Side-chain changes in a minibinder against a HEPN domain-containing protein

This site on a HEPN domain-containing protein is crowded with acidic and basic side chains, with only a little nonpolar surface among them. A binder has to cover that surface while compensating the charged groups it takes away from water. All structures and outcomes here are computational predictions, not measured by experiment.

Target sequence: MIRPYREESLRWLVQAQDEFADADELRRRNRFYLALFHFQQAAEKALKAYLYLTVRSKEEVFTTHSLDDLLQKVRAIDRDFRGLKGARKLDEYAIRSRYPDSLPGRIPSRYFDDPQEAEEAMQLARGVVELVERKIGEIVP

Starting binder, a helical protein of 91 residues: SAEEEVENVERRLRSIEESLELLGGMVARMNEGDMGDILYLAKIILWKLEDVLEDARASPNVAQFEELVERKIRNIRAFIAAMEELIREAQ

Modelled complex:
């Protein structure tokens, strides 16, 4: 039955789009700590949205948070995802935000203070979200 | 330049070393709730090392780093395999 997978995929995609927009607003306000975390979350949700439509087994999709793992899976289905390998860098922001004691000599929420780093993360997350949006649109016109 | 390539690799290795210190701290405090995060960080360390190795094999300017990085990759791969087995046994 295609309807349950379509609805779940579209819910993940909408959440990814909204989370990206919120992260980009945080970035423009120089709230880099939260922006970087949410760029990873947006990319993760976008890739999961695509996988809900394209794989038969959902178990591995639900159990991983790794963009490197998810990018390998989507690349195996459609090689247009090969150009997004660099987005796996965003995984570092997800893990470091949970373990602030890894950030010696700085207030954890202020450790990420480089606007160019945050813009690069935004571009990586945007590339993932936009490619997924396009590919889902091709599958579910 | 050669100097820029060496500085780039050295910076990436310092960042990897910081991640290894975090990993060690997580392992030292480990309970069952942390195993997923430990594996997640270890896989990040692995692909960063693999990227450095690719560069070290592609350029004579940074070839001196190849053996060090290969050793770190072998060690982290063994660690990942052990963690994956522990996680399977807990399920």
């Amino acid at each position: 039955m295609i309807r349950p997978y379509r609805e779940e995929s579209l819910r993940w995609l909408v959440q990814a789009q909204d989370e990206f927009a919120d992260a980009d607003e945080l970035r423009r306000r120089n709230r880099f700590y939260l922006a970087l975390f949410h760029f990873q979350q947006a990319a993760e949700k976008a890739l999961k949205a695509y996988l809900y439509l394209t794989v038969r087994s959902k178990e591995e999709v639900f159990t991983t948070h790794s963009l490197d793992d998810l990018l390998q899976k989507v690349r195996a289905i459609d090689r247009d995802f090969r150009g997004l390998k660099g987005a796996r860098k965003l995984d570092e922001y997800a893990i470091r935000s949970r373990y602030p004691d890894s950030l010696p000599g700085r207030i954890p929420s202020r450790y990420f203070d480089d606007p160019q780093e945050a813009e690069e993360a935004m571009q990586l997350a945007r590339g993932v979200v936009e490619l997924v949006e396009r590919k889902i649109g091709e599958i579910v016109p | 330049s050669a100097e820029e390539e060496v500085e780039n690799v050295e910076r990436r290795l310092r960042s990897i070393e910081e991640s290894l210190e975090l990993l060690g701290g997580m392992v030292a405090r480990m309970n069952e709730g942390d195993m997923g995060d430990i594996l997640y960080l270890a896989k990040i360390i692995l692909w960063k090392l693999e990227d450095v190795l690719e560069d070290a094999r592609a350029s004579p300017n940074v070839a001196q780093f190849e053996e060090l990085v290969e050793r770190k990759i072998r060690n982290i791969r063994a660690f990942i395999a052990a963690m994956e087995e522990l996680i399977r046994e807990a399920q």

At the start, binder helix 2 makes most of the contacts. Its D37, K43, K48 and D51 form salt bridges with target R98, D69, E92 and R88, respectively, while its Y40, L41 and I44 gather around target I95. Helix 1 touches the target through S19, L22 and M26. Every change is made in the binder, and each mutant is built on and compared with the running best, initially this design.

1. M26Y with I44Y is strongly disfavored by the calculation. M26 rests against target Y99, and I44 against target D91 and I95. The mutant cannot be placed reliably on the target, so crowding by the larger rings is only a possible explanation.

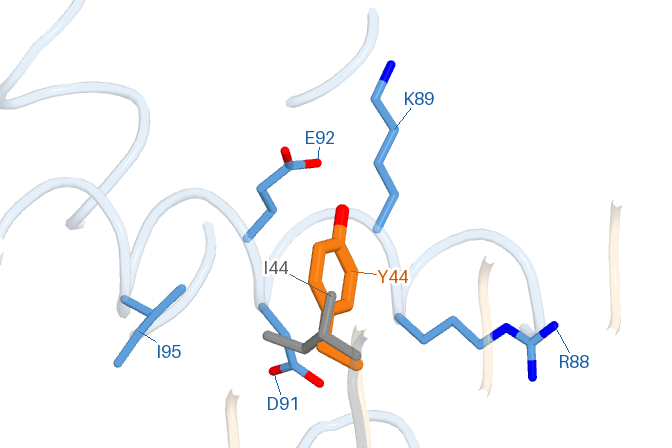
I44Y overlaid on the earlier pose near target D91, E92 and I95, with the old side chain gray, the new one orange and target residues blue. These views use one predicted model apiece and draw its polar contacts as dashes; the description keeps to bonds found in a majority of the models.

2. D37Y with L41I is predicted to be deleterious. D37 pairs with target R98 and hydrogen-bonds to target Y99, while L41 touches target I95. Tyrosine cannot supply the charge for that pair, but without a dependable model of the mutant complex, neither change can be singled out.

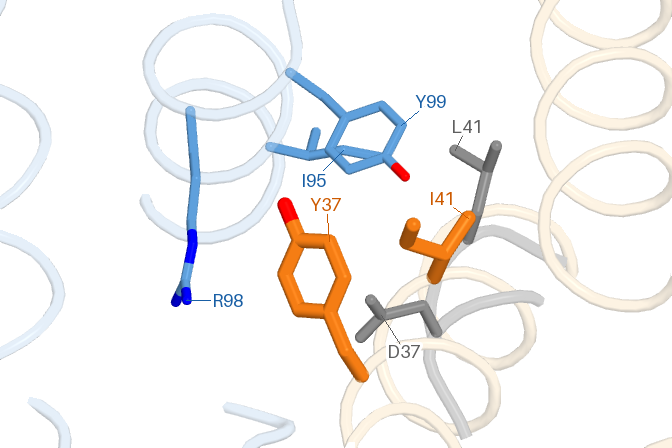
D37Y and L41I beside target I95, R98 and Y99.

3. M26A with A58E is predicted to diminish binding. Alanine removes most of the side chain that reaches target Y99, whereas A58 in helix 2 has no lasting target contact. Lost packing is a plausible cause, though the mutant's placement is uncertain.

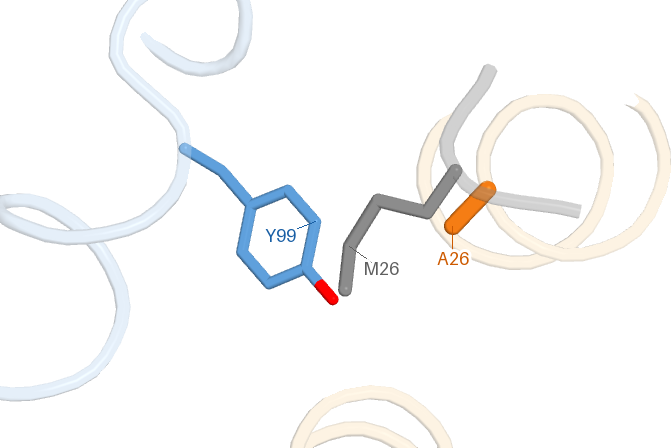
M26A beside target Y99.

4. S15R with D34N is strongly favored by the calculation. S15 in helix 1 only grazes target E92, but R15 forms a salt bridge with target E117. In the binder's loop, N34 settles against target Y99, which D34 hardly reaches. The binder shifts, pairing its R11 with target D114 and bringing its S19 and E21 to target E92 and L103, while its L22 leaves target S102. Better anchoring of helix 1 may explain the gain, although the changes are not tested separately. This mutant becomes the running best.

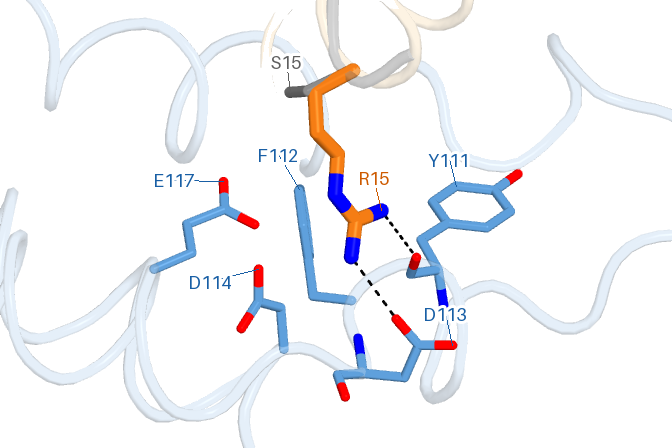
S15R near target D114 and E117, with the old binder overlaid on the new pose.

5. E18R is predicted to be highly deleterious. E18 in helix 1 makes a backbone hydrogen bond with target R96. The mutant has no trustworthy pose, but an arginine here may be repelled by target R96 and R106.

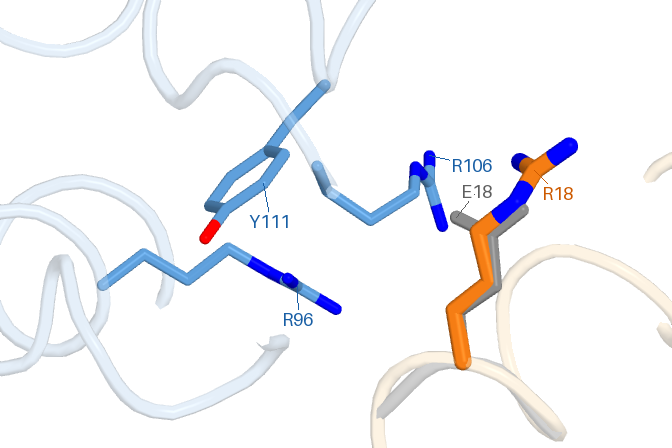
E18R overlaid on the earlier pose near target R96, R106 and Y111.

6. S19Y with W47D is predicted to be neutral. Y19 keeps the serine's hydrogen bond to target E92 and adds packing against target E92 and R96. In helix 2, D47 trades the tryptophan's packing against target D68 and R88 for a salt bridge with the latter. Binder R11 loses target D114. Gains and losses may cancel, and neither change is kept.

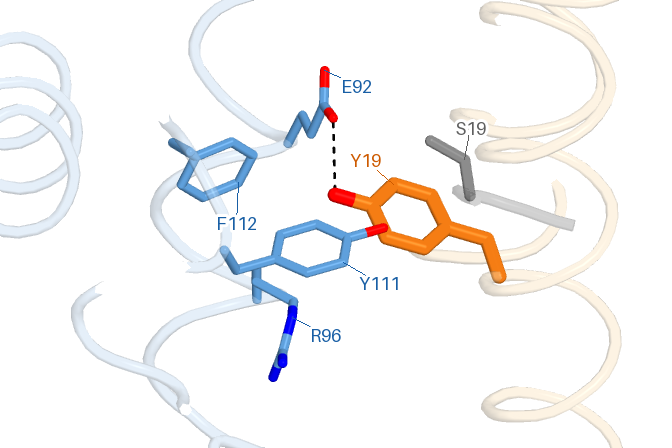
S19Y among target E92, R96, Y111 and F112.

7. R11E is predicted to diminish binding sharply. The salt bridge with target D114 disappears, and E11 finds no stable partner. The binder moves, also separating its R15 from target E117 and its E21 from target L103. A negative charge seems poorly suited to facing this acidic stretch.

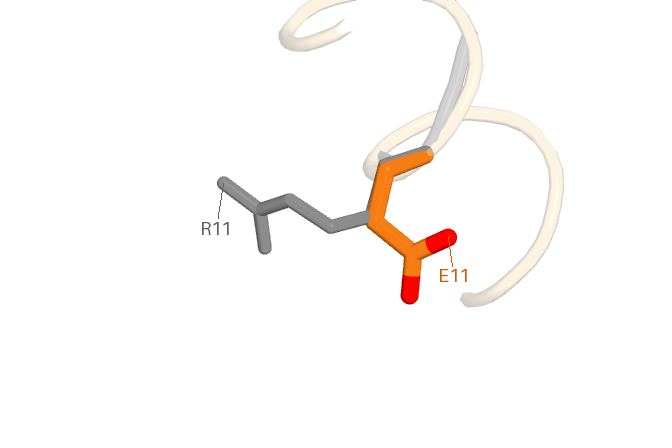
R11E with the old binder overlaid on the new pose and no target residue near enough to draw.

8. R15L with D37L is heavily disfavored by the calculation. The salt bridges to target E117 and R98 are lost: L15 makes no persistent contact, and L37 merely leans on target Y99. The binder shifts, and its R11, S19 and E21 also lose partners. Nonpolar side chains apparently cannot stand in for this combination of charges.

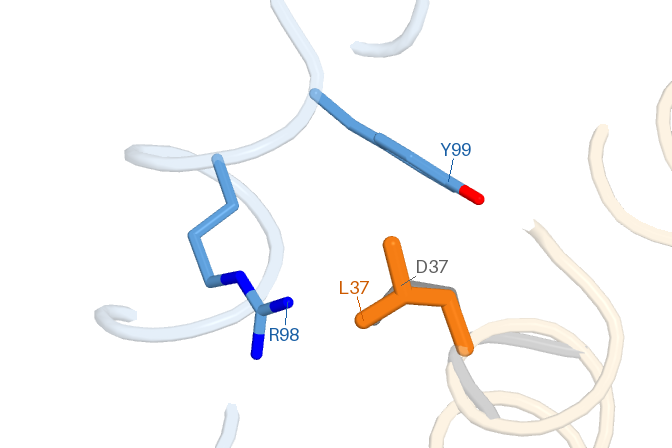
D37L near target R98 and Y99, with the old binder overlaid on the new pose.

9. I44R is predicted to be severely deleterious. I44 lies against target K89, D91 and E92. Those acids might look like partners for arginine, yet no reliable complex emerges. The position probably needs a compact nonpolar group that fits against the carbon portions of these charged residues.

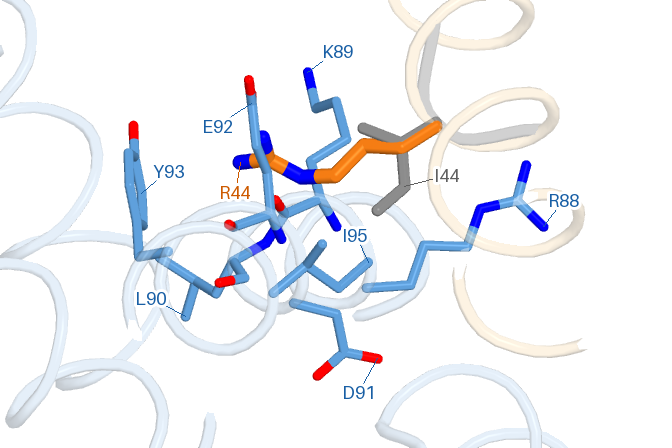
I44R overlaid on the earlier pose near target K89, D91, E92 and I95.

10. R15D with D37E is predicted to diminish binding greatly. E37 retains the salt bridge with target R98 but not the hydrogen bond to target Y99. D15 gives up target E117 and pairs with target R96, close to the like charge of target E92. As the binder shifts, its R11, S19 and E21 lose contacts, suggesting that a new salt bridge need not repay the displacement of helix 1.

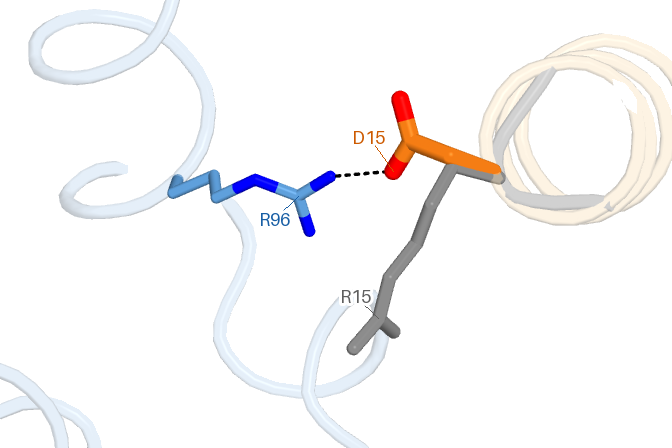
R15D near target R96, with the old binder overlaid on the new pose.

11. L41V is disfavored by the calculation. L41 touches target E92 in the running best, whereas the shorter valine touches target I95. Binder E21 and M26 lose their packing against target L103 and I95, so leucine's reach may help seat the neighboring helix.

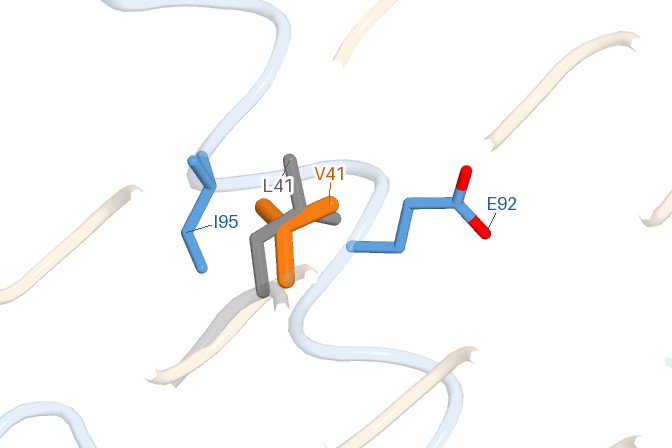
L41V beside target E92 and I95.

12. D37M with K48A is predicted to be deleterious. Methionine lies against target I95 and Y99 but gives up the aspartate's hydrogen bond and its salt bridge with target R98. Alanine removes the bridge to target E92. The added nonpolar contact appears too little to offset these polar losses.

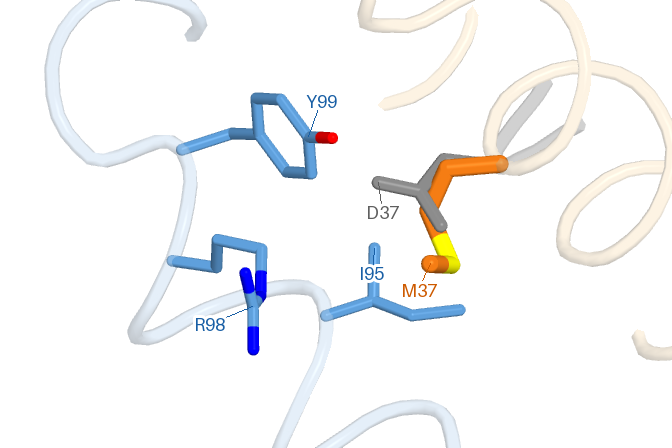
D37M beside target I95, R98 and Y99.

13. E18R with Y40F is strongly disfavored by the calculation. Y40 hydrogen-bonds to target D91 and the backbone of target D68, and phenylalanine lacks the hydroxyl for this. The mutant's position on the target is unresolved. Since E18R alone is already very unfavorable, little can be concluded about Y40F.

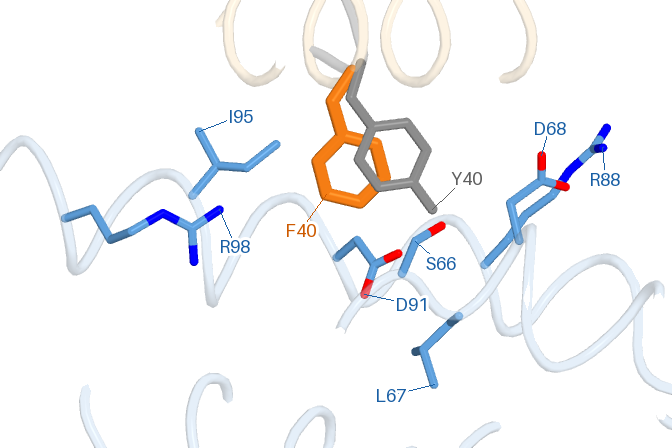
Y40F overlaid on the earlier pose near target S66, D68, D91 and I95.

14. M26T is predicted to boost binding. Threonine lets go of target I95 but stays against target Y99 and adds hydrogen bonding to target S102, which may be why a small polar residue suits this spot. Farther along helix 1, R15 exchanges its salt bridge with target E117 for bridges with target D114 and E120, while R11 loses its own. Binder E18 also nears the like charge of target E117. T26 is carried forward in the running best.

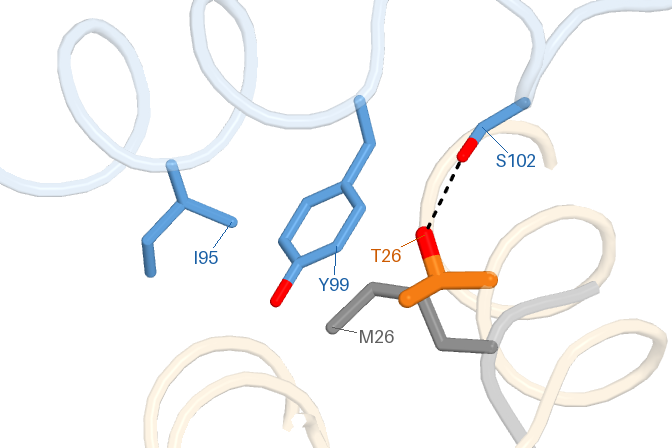
M26T beside target I95, Y99 and S102.

15. G25N with I80L is predicted to be highly deleterious. G25 scarcely meets target S102, whereas N25 presses against it and hydrogen-bonds to its backbone. Position 80 in helix 3 has no consistent target contact in either form. Binder R11 takes target D114 and E120 from binder R15, which returns to target E117. These contacts do not explain so large a loss.

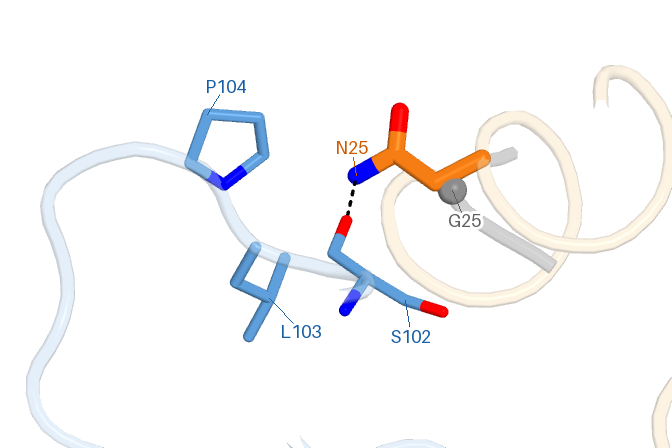
G25N beside target S102, L103 and P104.

16. Y40H is predicted to be beneficial. Histidine keeps the packing against target S66, D91 and I95 and the hydrogen bond to target D91, while dropping the tyrosine's contacts with target D68. The smaller ring may fit this polar patch more easily, though no added contact accounts for the gain. H40 joins the running best.

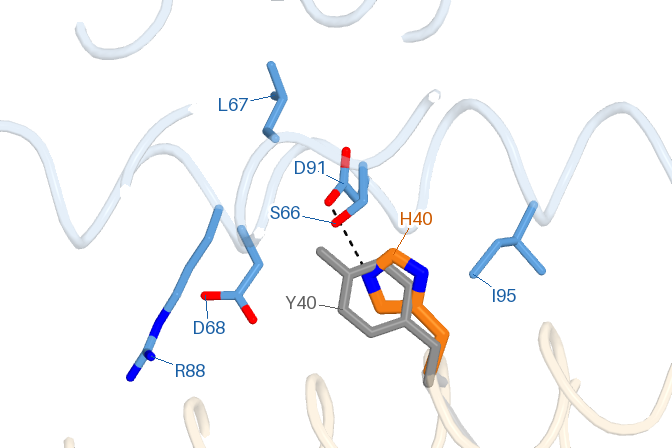
Y40H among target S66, D68, D91 and I95.

17. S19Y with G25A is predicted to diminish binding sharply. Y19 preserves the hydrogen bond to target E92 and adds packing there, while A25 loses the glycine's faint contact with target S102. The binder shifts, and its R15 leaves target D114 and E117. S19Y appears earlier in a neutral pair, so suspicion falls on replacing glycine, but the backgrounds differ.

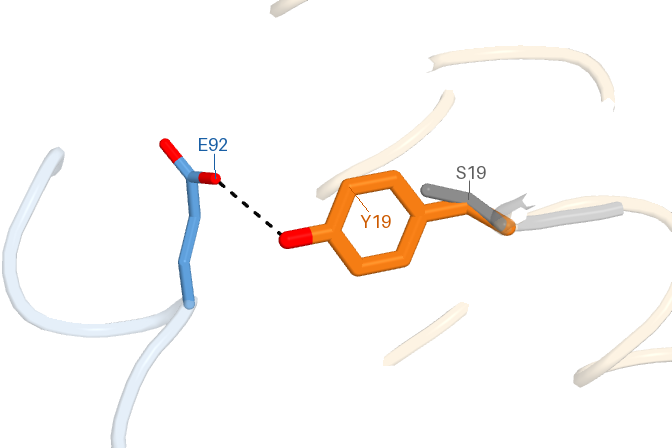
S19Y near target E92, with the old binder overlaid on the new pose.

18. L22E is heavily disfavored by the calculation. Glutamate keeps the leucine's packing against target R96 and L103, and adds a salt bridge with target R96 and a hydrogen bond to target Y111. However, it sits near target E92, and binder R15 loses target D114 and E120. Partly burying one acid beside another probably costs more than the new bonds return.

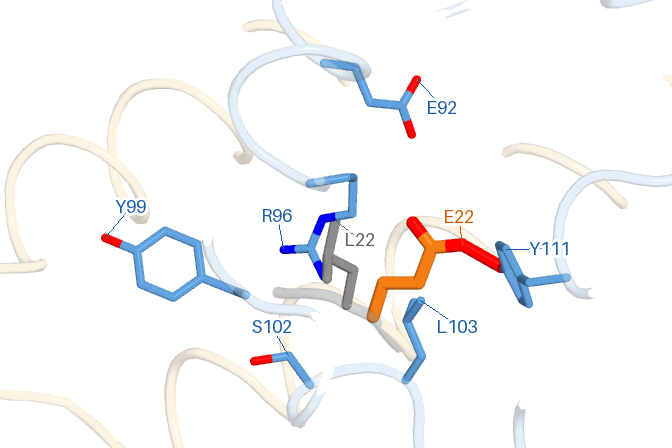
L22E among target E92, R96, L103 and Y111.

19. E21R is predicted to be deleterious. E21 pairs with target R106, hydrogen-bonds to target Y111 and rests on target L103. Arginine only brushes this loop, consistent with the loss of a complementary charge.

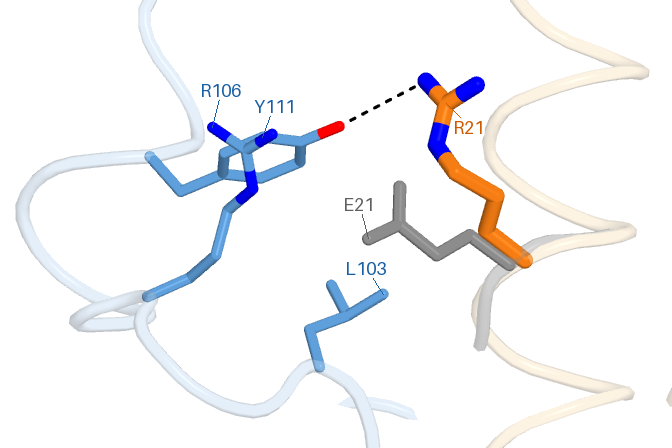
E21R beside target L103, R106 and Y111.

The best design overall is mutant 16, which carries S15R, M26T, D34N and Y40H. The calculation strongly favors it over the start and models its interface with confidence.

Final sequence: SAEEEVENVERRLRRIEESLELLGGTVARMNEGNMGDILHLAKIILWKLEDVLEDARASPNVAQFEELVERKIRNIRAFIAAMEELIREAQ

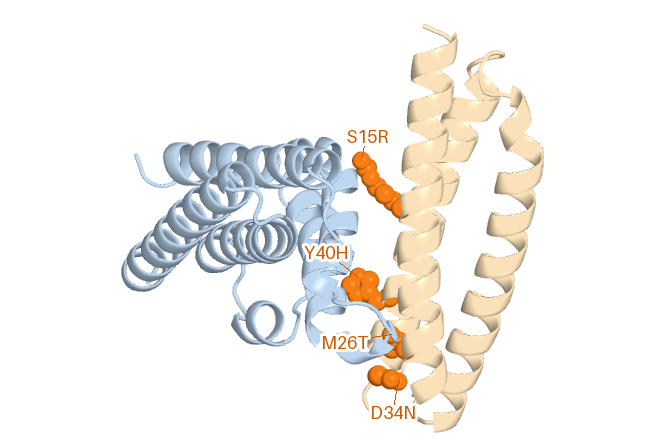
The whole final complex, with the target pale blue, the binder pale orange and the side chains that differ from the start as orange spheres.

The predictions favor a binder whose helices 1 and 2 both follow the target's charge pattern. On helix 1, this means arginines at 11 and 15 facing the acidic stretch from target D114 to E120, and glutamate at 21 facing target R106. Leucine is preferred at 22, against target R96 and L103, and a small hydrogen-bonding threonine at 26, beside target Y99 and S102. In the binder's loop, N34 also meets target Y99, though its separate contribution is unknown.

On helix 2, the favored design has aspartate at 37 for target R98 and Y99, histidine at 40 for target D91, aliphatic leucine and isoleucine at 41 and 44, and lysine at 48 for target E92. The evidence at 15, 37 and 48 comes only from paired changes.

The predictions argue against acids at binder positions 11 and 22, arginine at 18, 21 or 44, and the shorter valine at 41. More tentatively, they favor keeping glycine at 25. An extra local contact often fails to pay in these models when helix 1 loses its existing partners along the way.